Researcher: The target is an isochorismatase-like domain-containing protein from Victivallales: MFRFPTPDNATFVMIDMQQKLLPAMHNSDAVLARMGLLVDGLNALDVPMVVTEQYPAGLGATAPELADRLPEYTPVLSKTEFSCFGAAGFEAALDLAARPVLILAGIEAHVCVQQTALDALARGFQVLLPFDGVSSRRAPEAEHALANLRGLGCGVYSVEALLFLLLRRAGHPAFKTISRLVR

The starting design is a 70-residue minibinder: SLAAGKWLLEMLRKKNKMPDPFLDRFEELVDSFTDEQLRRLFRLIQRGYNDPEIRRQIEEIFEEAERARR

This is the structural model for those sequences.
């Protein structure tokens, strides 16, 4: 069933935006900047967040530029499987959020992000992805993954489009904050 | 469920930013929270425990759970 995404029916999952992974990603500075905007906008809209880290002992923690913007008690879950659904505690966090829409962003688009999206779709979630909030080591991999996921029914937007979709109206209390972020 | 409540408690302990009296009270009540109460707690805690209004709403949930135990 199609669900219009709202701040009250969506959960954000930030996937593997880690210090040692990011430098190898295509367009990493831009993706990091767009992710920061996304986090700030979702905070202004009170969208709950879950963060994953792939093997952080070897690949480092979430980039400080993002970690410092997260709500203080945001779950940060470690995994060695590629899909976030294989992370201990991930399904518990989603059950506590109790939201039918997932916004998925991060790296790598064709590995952890794609496999998480597939698992989410199989479980009946509606999935949204910001194309400028994902990356891979090579641009064609991210492009192919987004095209594949769009063909499977995922909604693909820019970060800006997604924030305005959630905002819906200029009269919303967060309007000025969101507008300022994206100008 | 009790499993979800225990997971949330463990997550808060790992963050190690909650006062010990808060965590002790949460643990005492963990088998008493309804699923709805746990979902409310999860959202309120993530929004910001430092906000006095958020703390007040959490206190109301704790009091509800304590009354239900009697």
């Amino acid at each position: 069933m199609f669900r219009f995404p709202t701040p009250d029916n969506a959960t954000f999952v930030m996937i593997d935006m880690q210090q040692k992974l990011l430098p190898a990603m295509h367009n990493s500075d831009a993706v990091l900047a767009r992710m920061g905007l996304l986090v700030d906008g979702l905070n202004a809209l009170d969208v709950p967040m879950v963060v994953t880290e792939q093997y952080p002992a070897g690949l480092g923690a979430t980039a400080p530029e993002l970690a410092d913007r997260l709500p203080e008690y945001t779950p940060v879950l470690s995994k060695t499987e590629f899909s976030c659904f294989g992370a201990a505690g991930f399904e518990a966090a989603l059950d506590l959020a109790a939201r039918p829409v997932l916004i998925l962003a991060g790296i790598e688009a064709h590995v952890c992000v794609q496999q998480t999206a597939l698992d989410a779709l199989a479980r009946g979630f509606q999935v949204l992805l910001p194309f400028d909030g994902v990356s891979s080591r090579r641009a064609p991999e991210a492009e192919h993954a987004l095209a594949n996921l769009r063909g499977l029914g995922c909604g693909v937007y820019s970060v800006e489009a997604l924030l305005f979709l959630l905002l819906r109206r200029a009269g919303h209390p967060a309007f000025k904050t969101i507008s300022r972020l994206v100008r | 469920s009790l499993a979800a409540g225990k997971w949330l408690l463990e997550m808060l302990r790992k963050k190690n930013k909650m006062p010990d009296p808060f965590l002790d009270r949460f643990e005492e009540l963990v088998d008493s929270f309804t699923d709805e109460q746990l979902r409310r707690l999860f959202r309120l805690i993530q929004r910001g425990y430092n906000d006095p209004e958020i703390r007040r709403q959490i206190e109301e949930i704790f009091e509800e759970a304590e009354r239900a135990r009697r």

How does it sit?

Modeller: All structures and binding outcomes here are computed predictions, not laboratory measurements. Binder helices 1 and 3 lay Trp7 and Phe42 against target Pro75 and Leu96. Binder Lys15, Lys17, Met18 and Ile45 surround target Tyr73. Lys17 also forms a salt bridge with target Glu72, while binder Gln46 hydrogen-bonds to the backbone of target Met49.

Researcher: With that as the template, true or false: swapping tyrosine 49 to proline loosens binding.

Modeller: False; predicted binding is tighter. In this binder loop, tyrosine only grazes target Tyr73, whereas proline rests against it. Binder Leu12 joins in, though Gln46 loses target Pro71. The compact, rigid proline may help the binder settle around Tyr73. This becomes the template.

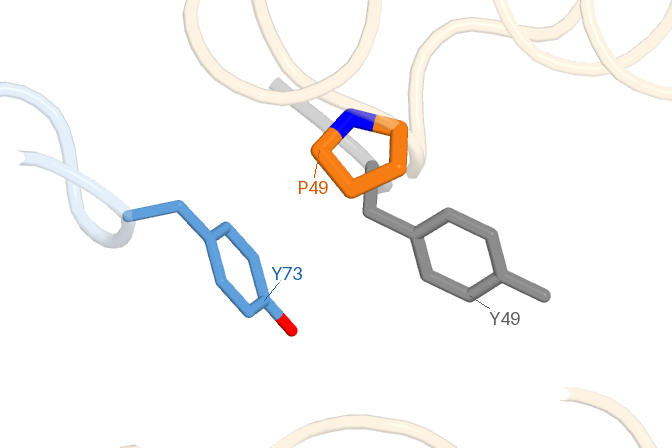
Tyrosine 49 to proline beside target Tyr73, with the old side chain gray, the new one orange and the target blue. Here and below, any dashes link polar atoms that lie close in one sampled model; some don't hold up in repeat predictions, and the text doesn't count them.

Researcher: Would arginine 39 to lysine be a step backward?

Modeller: No, the prediction is more like standing still. Both long, positive side chains reach from helix 3 to target Leu96 and Ala98. The template stays.

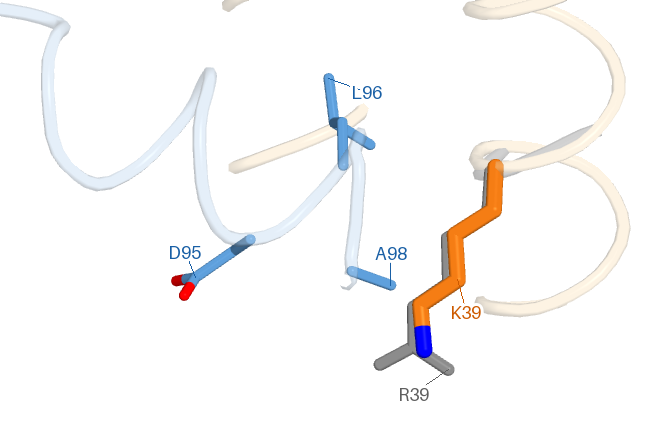
Arginine 39 to lysine near target Asp95, Leu96 and Ala98.

Researcher: What do alanine 4 to serine, leucine 8 to asparagine and lysine 15 to glutamate do to affinity?

Modeller: They lower predicted affinity sharply, leaving no reliable pose. In the template, Ala4 and Leu8 brush target Leu96, while Lys15 meets target Tyr73 and hydrogen-bonds to the Thr74 backbone. A more polar helix face and a negative charge near target Glu72 could both hurt, but their effects cannot be separated.

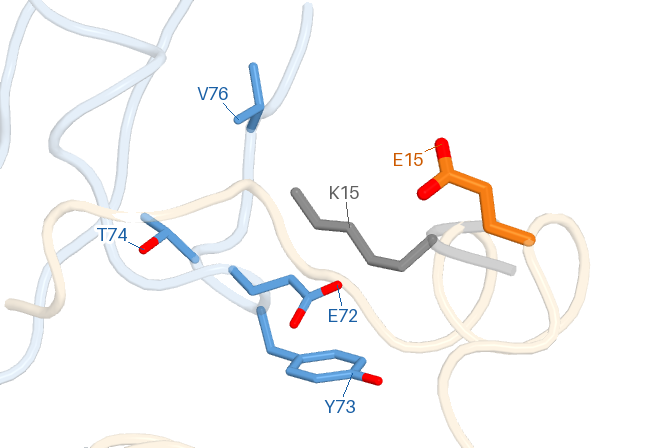
Lysine 15 to glutamate, overlaid on the template's pose, near target Glu72, Tyr73 and Thr74.

Researcher: True or false: the variant with methionine 11 to phenylalanine, arginine 39 to methionine and arginine 47 to histidine binds less tightly.

Modeller: True, far less tightly in the prediction. Phe11 covers target Tyr73, Thr74 and Pro75, a stretch methionine only skims. His47 turns a faint contact with target Asp46 into a hydrogen bond, and Met39 keeps arginine's partners. Binder Phe42 loses target Ala97, but the contacts hardly explain such a drop.

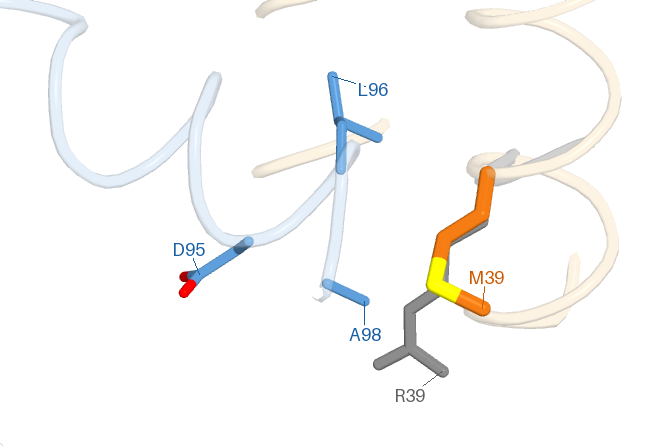
Arginine 39 to methionine near target Asp95, Leu96 and Ala98.

Researcher: Would leucine 12 to tyrosine be a step backward?

Modeller: Yes, modelled binding worsens. Either residue touches target Tyr73, but binder Lys17 and Met18 lose their packing there, and Lys17 also stops lying against target Glu72. The larger ring may disturb this cluster, outweighing gains such as a salt bridge from binder Arg43 to target Asp46.

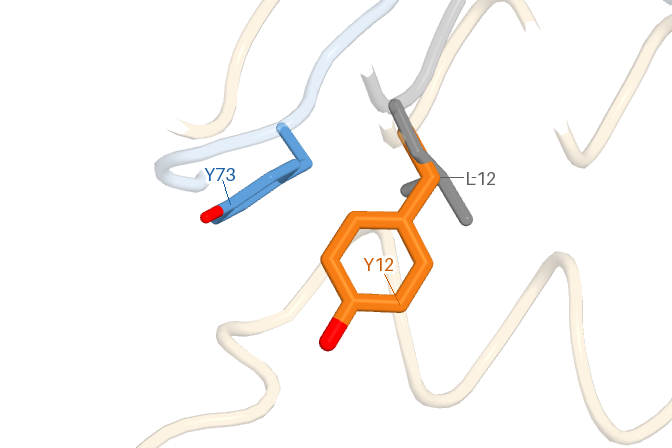
Leucine 12 to tyrosine beside target Tyr73.

Researcher: What does methionine 18 to phenylalanine do to affinity?

Modeller: It lowers predicted affinity. This loop position still contacts target Tyr73, but binder Leu12 no longer does. A stiff ring may share the space less well than flexible methionine.

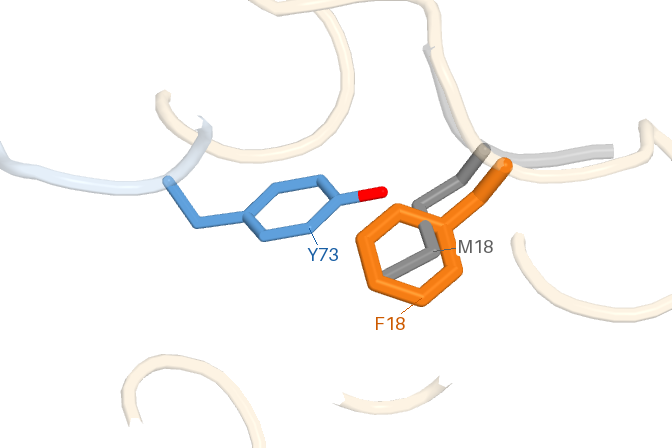
Methionine 18 to phenylalanine beside target Tyr73.

Researcher: True or false: combining arginine 39 to methionine, arginine 43 to asparagine and glutamine 46 to lysine weakens binding.

Modeller: True; computed binding is much weaker, with no dependable placement. In the template, Arg39 lies against target Leu96 and Ala98, while Arg43 and Gln46 hydrogen-bond to the target backbone at Ala97 and Met49. Disrupting those bonds may matter, though no single swap can be blamed.

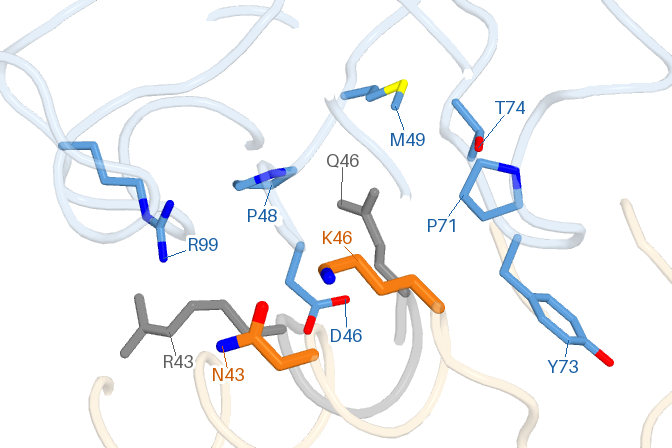
Glutamine 46 to lysine and arginine 43 to asparagine near target Asp46, Met49 and Arg99.

Researcher: Would methionine 18 to valine set the binder back?

Modeller: Yes, predicted binding worsens. Valine scarcely reaches target Tyr73, and binder Lys17 loses its packing against target Glu72, although binder Met11 gains target Pro75. With phenylalanine also worse, methionine's mix of reach and flexibility seems to matter.

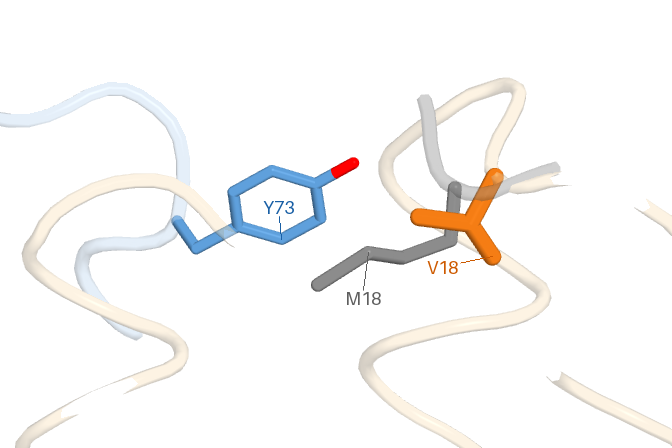
Methionine 18 to valine beside target Tyr73.

Researcher: What happens to affinity with lysine 17 to arginine, methionine 18 to tyrosine and arginine 47 to glutamine?

Modeller: It is predicted to fall steeply, and the pose becomes uncertain. The swaps alter the salt bridge partner of target Glu72, the packing around target Tyr73 and a light touch on target Asp46. The other position 18 variants make tyrosine a suspect, without proving it responsible.

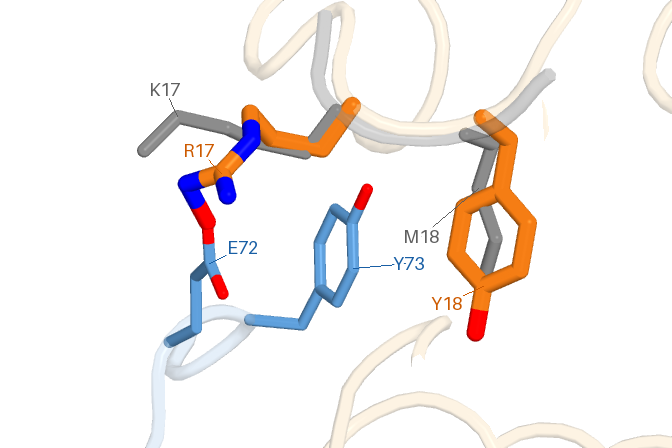
Lysine 17 to arginine and methionine 18 to tyrosine beside target Glu72 and Tyr73.

Researcher: True or false: the arginine 47 to tyrosine variant binds less tightly than the template.

Modeller: True, by a wide predicted margin. Arginine only brushes target Asp46, whereas tyrosine contacts target Asp46 and Pro71 and hydrogen-bonds to the Val47 backbone. Binder Arg43 even gains a salt bridge with target Asp8. These gains leave the result unexplained: more contacts need not mean a better design.

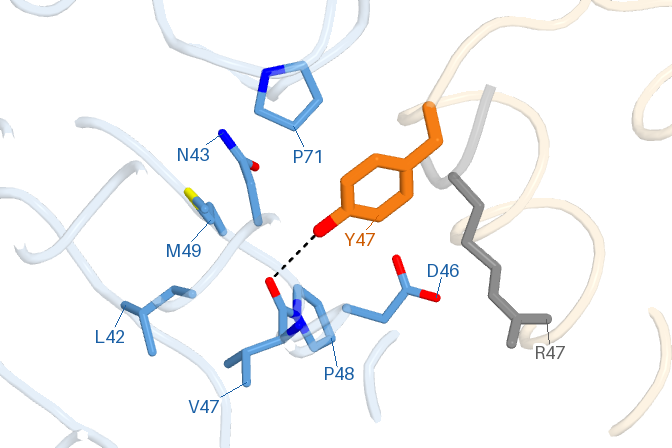
Arginine 47 to tyrosine near target Asp46, Val47 and Pro71.

Researcher: Would leucine 12 to glutamate be a step backward?

Modeller: Yes, a large one in the prediction, with no convincing pose. Leucine offers target Tyr73 a nonpolar surface. Glutamate probably pays to shed water there, and may be repelled by target Glu72.

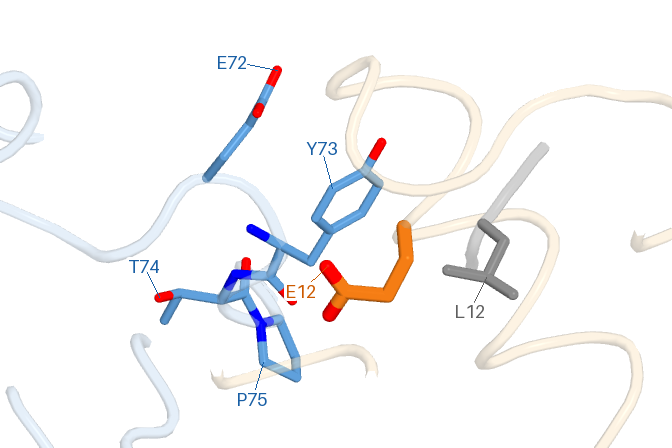
Leucine 12 to glutamate, overlaid on the template's pose, near target Glu72 and Tyr73.

Researcher: What does leucine 38 to phenylalanine do to affinity?

Modeller: It raises predicted affinity. Both side chains only graze target Leu96, but binder Ser1 gains hydrogen bonds to target Asp95, and binder Ala4 meets target Ala92. The larger helix 3 residue may act indirectly, adjusting how helix 1 sits. This becomes the template.

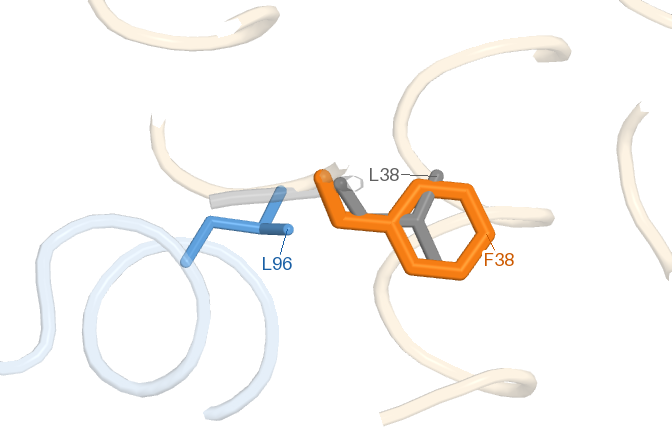
Leucine 38 to phenylalanine near target Leu96.

Researcher: True or false: lysine 6 to leucine loosens binding.

Modeller: True; modelled binding is far weaker. Neither residue holds a steady contact with the target from this helix 1 position, so the interface offers no explanation.

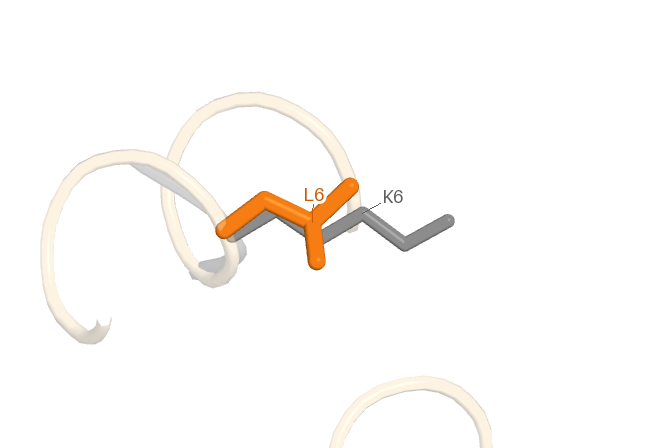
Lysine 6 to leucine, with no target residue close enough to draw.

Researcher: Would glutamine 46 to aspartate be a step backward?

Modeller: Yes, predicted binding worsens greatly, and no trustworthy pose emerges. Glutamine touches target Thr74 and hydrogen-bonds to the target's Met49 backbone. Aspartate is shorter, charged and lacks the amide donor, so it probably cannot substitute.

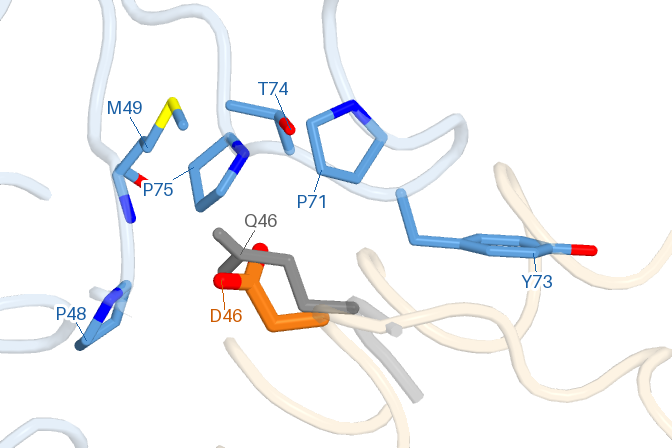
Glutamine 46 to aspartate, overlaid on the template's pose, near target Pro48, Met49 and Thr74.

Researcher: What do proline 21 to serine, arginine 39 to lysine and arginine 43 to tryptophan do to affinity?

Modeller: Together they raise computed affinity. Binder Arg43 sits near the like-charged target Arg99, whereas Trp43 lies against target Asp46 and hydrogen-bonds to its backbone. Binder Gln46 gains target Pro48, Lys39 keeps arginine's contacts, and position 21 has no lasting ones either way. Relief of repulsion is plausible, but no variant isolates it. All three swaps enter the template.

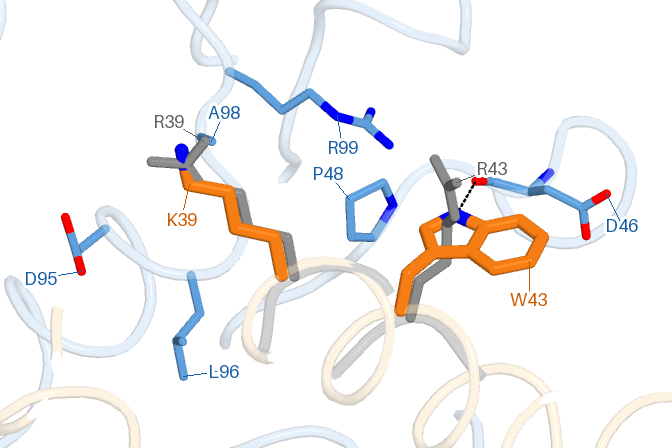
Arginine 43 to tryptophan and arginine 39 to lysine near target Asp46, Leu96, Ala98 and Arg99.

Researcher: True or false: the leucine 12 to phenylalanine variant binds less tightly.

Modeller: True; it is expected to bind far less tightly and cannot be placed reliably. Leucine fits against target Tyr73, and, as with tyrosine, an aromatic ring may be too bulky there.

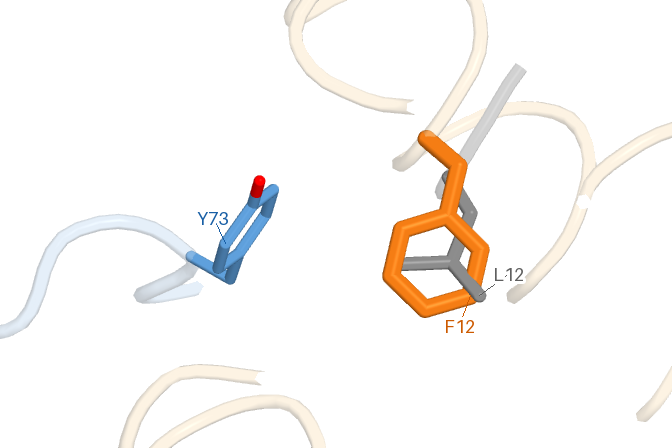
Leucine 12 to phenylalanine beside target Tyr73.

Researcher: Which design is best overall?

Modeller: The one carrying proline 21 to serine, leucine 38 to phenylalanine, arginine 39 to lysine, arginine 43 to tryptophan and tyrosine 49 to proline. It has a confidently modelled interface and is predicted to bind far better than the start: SLAAGKWLLEMLRKKNKMPDSFLDRFEELVDSFTDEQFKRLFWLIQRGPNDPEIRRQIEEIFEEAERARR

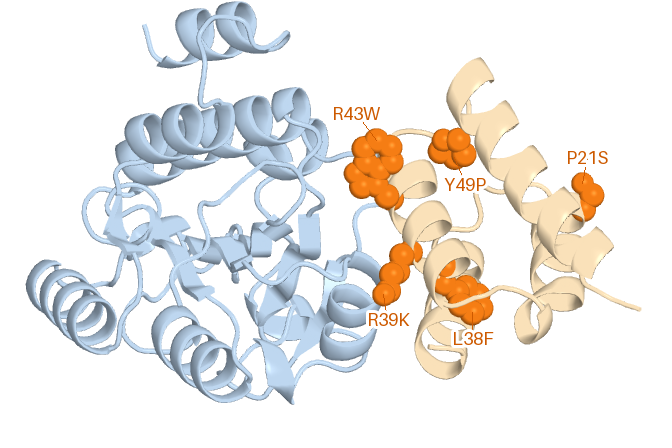
The final complex, with the target pale blue, the binder pale orange and the changed side chains as orange spheres.

Researcher: What does this target want from a binder?

Modeller: The predictions favor covering two nonpolar patches. Target Pro75 and Leu96 take the binder's aromatic Trp7 and Phe42, with phenylalanine nearby at 38 and either arginine or lysine at 39. Target Tyr73 takes nonaromatic packing from binder Leu12, Lys15, Lys17, Met18, Ile45 and Pro49.

Around these, they favor binder Lys17 and Arg47 opposite target Glu72 and Asp46, a glutamine at binder position 46 to reach the target backbone, and perhaps uncharged tryptophan at 43. On the binder, they disfavor aromatic rings at 12, 18 and 47, valine at 18, acids at 12 and 46, and leucine at 6, even though that position makes no steady contact with the target.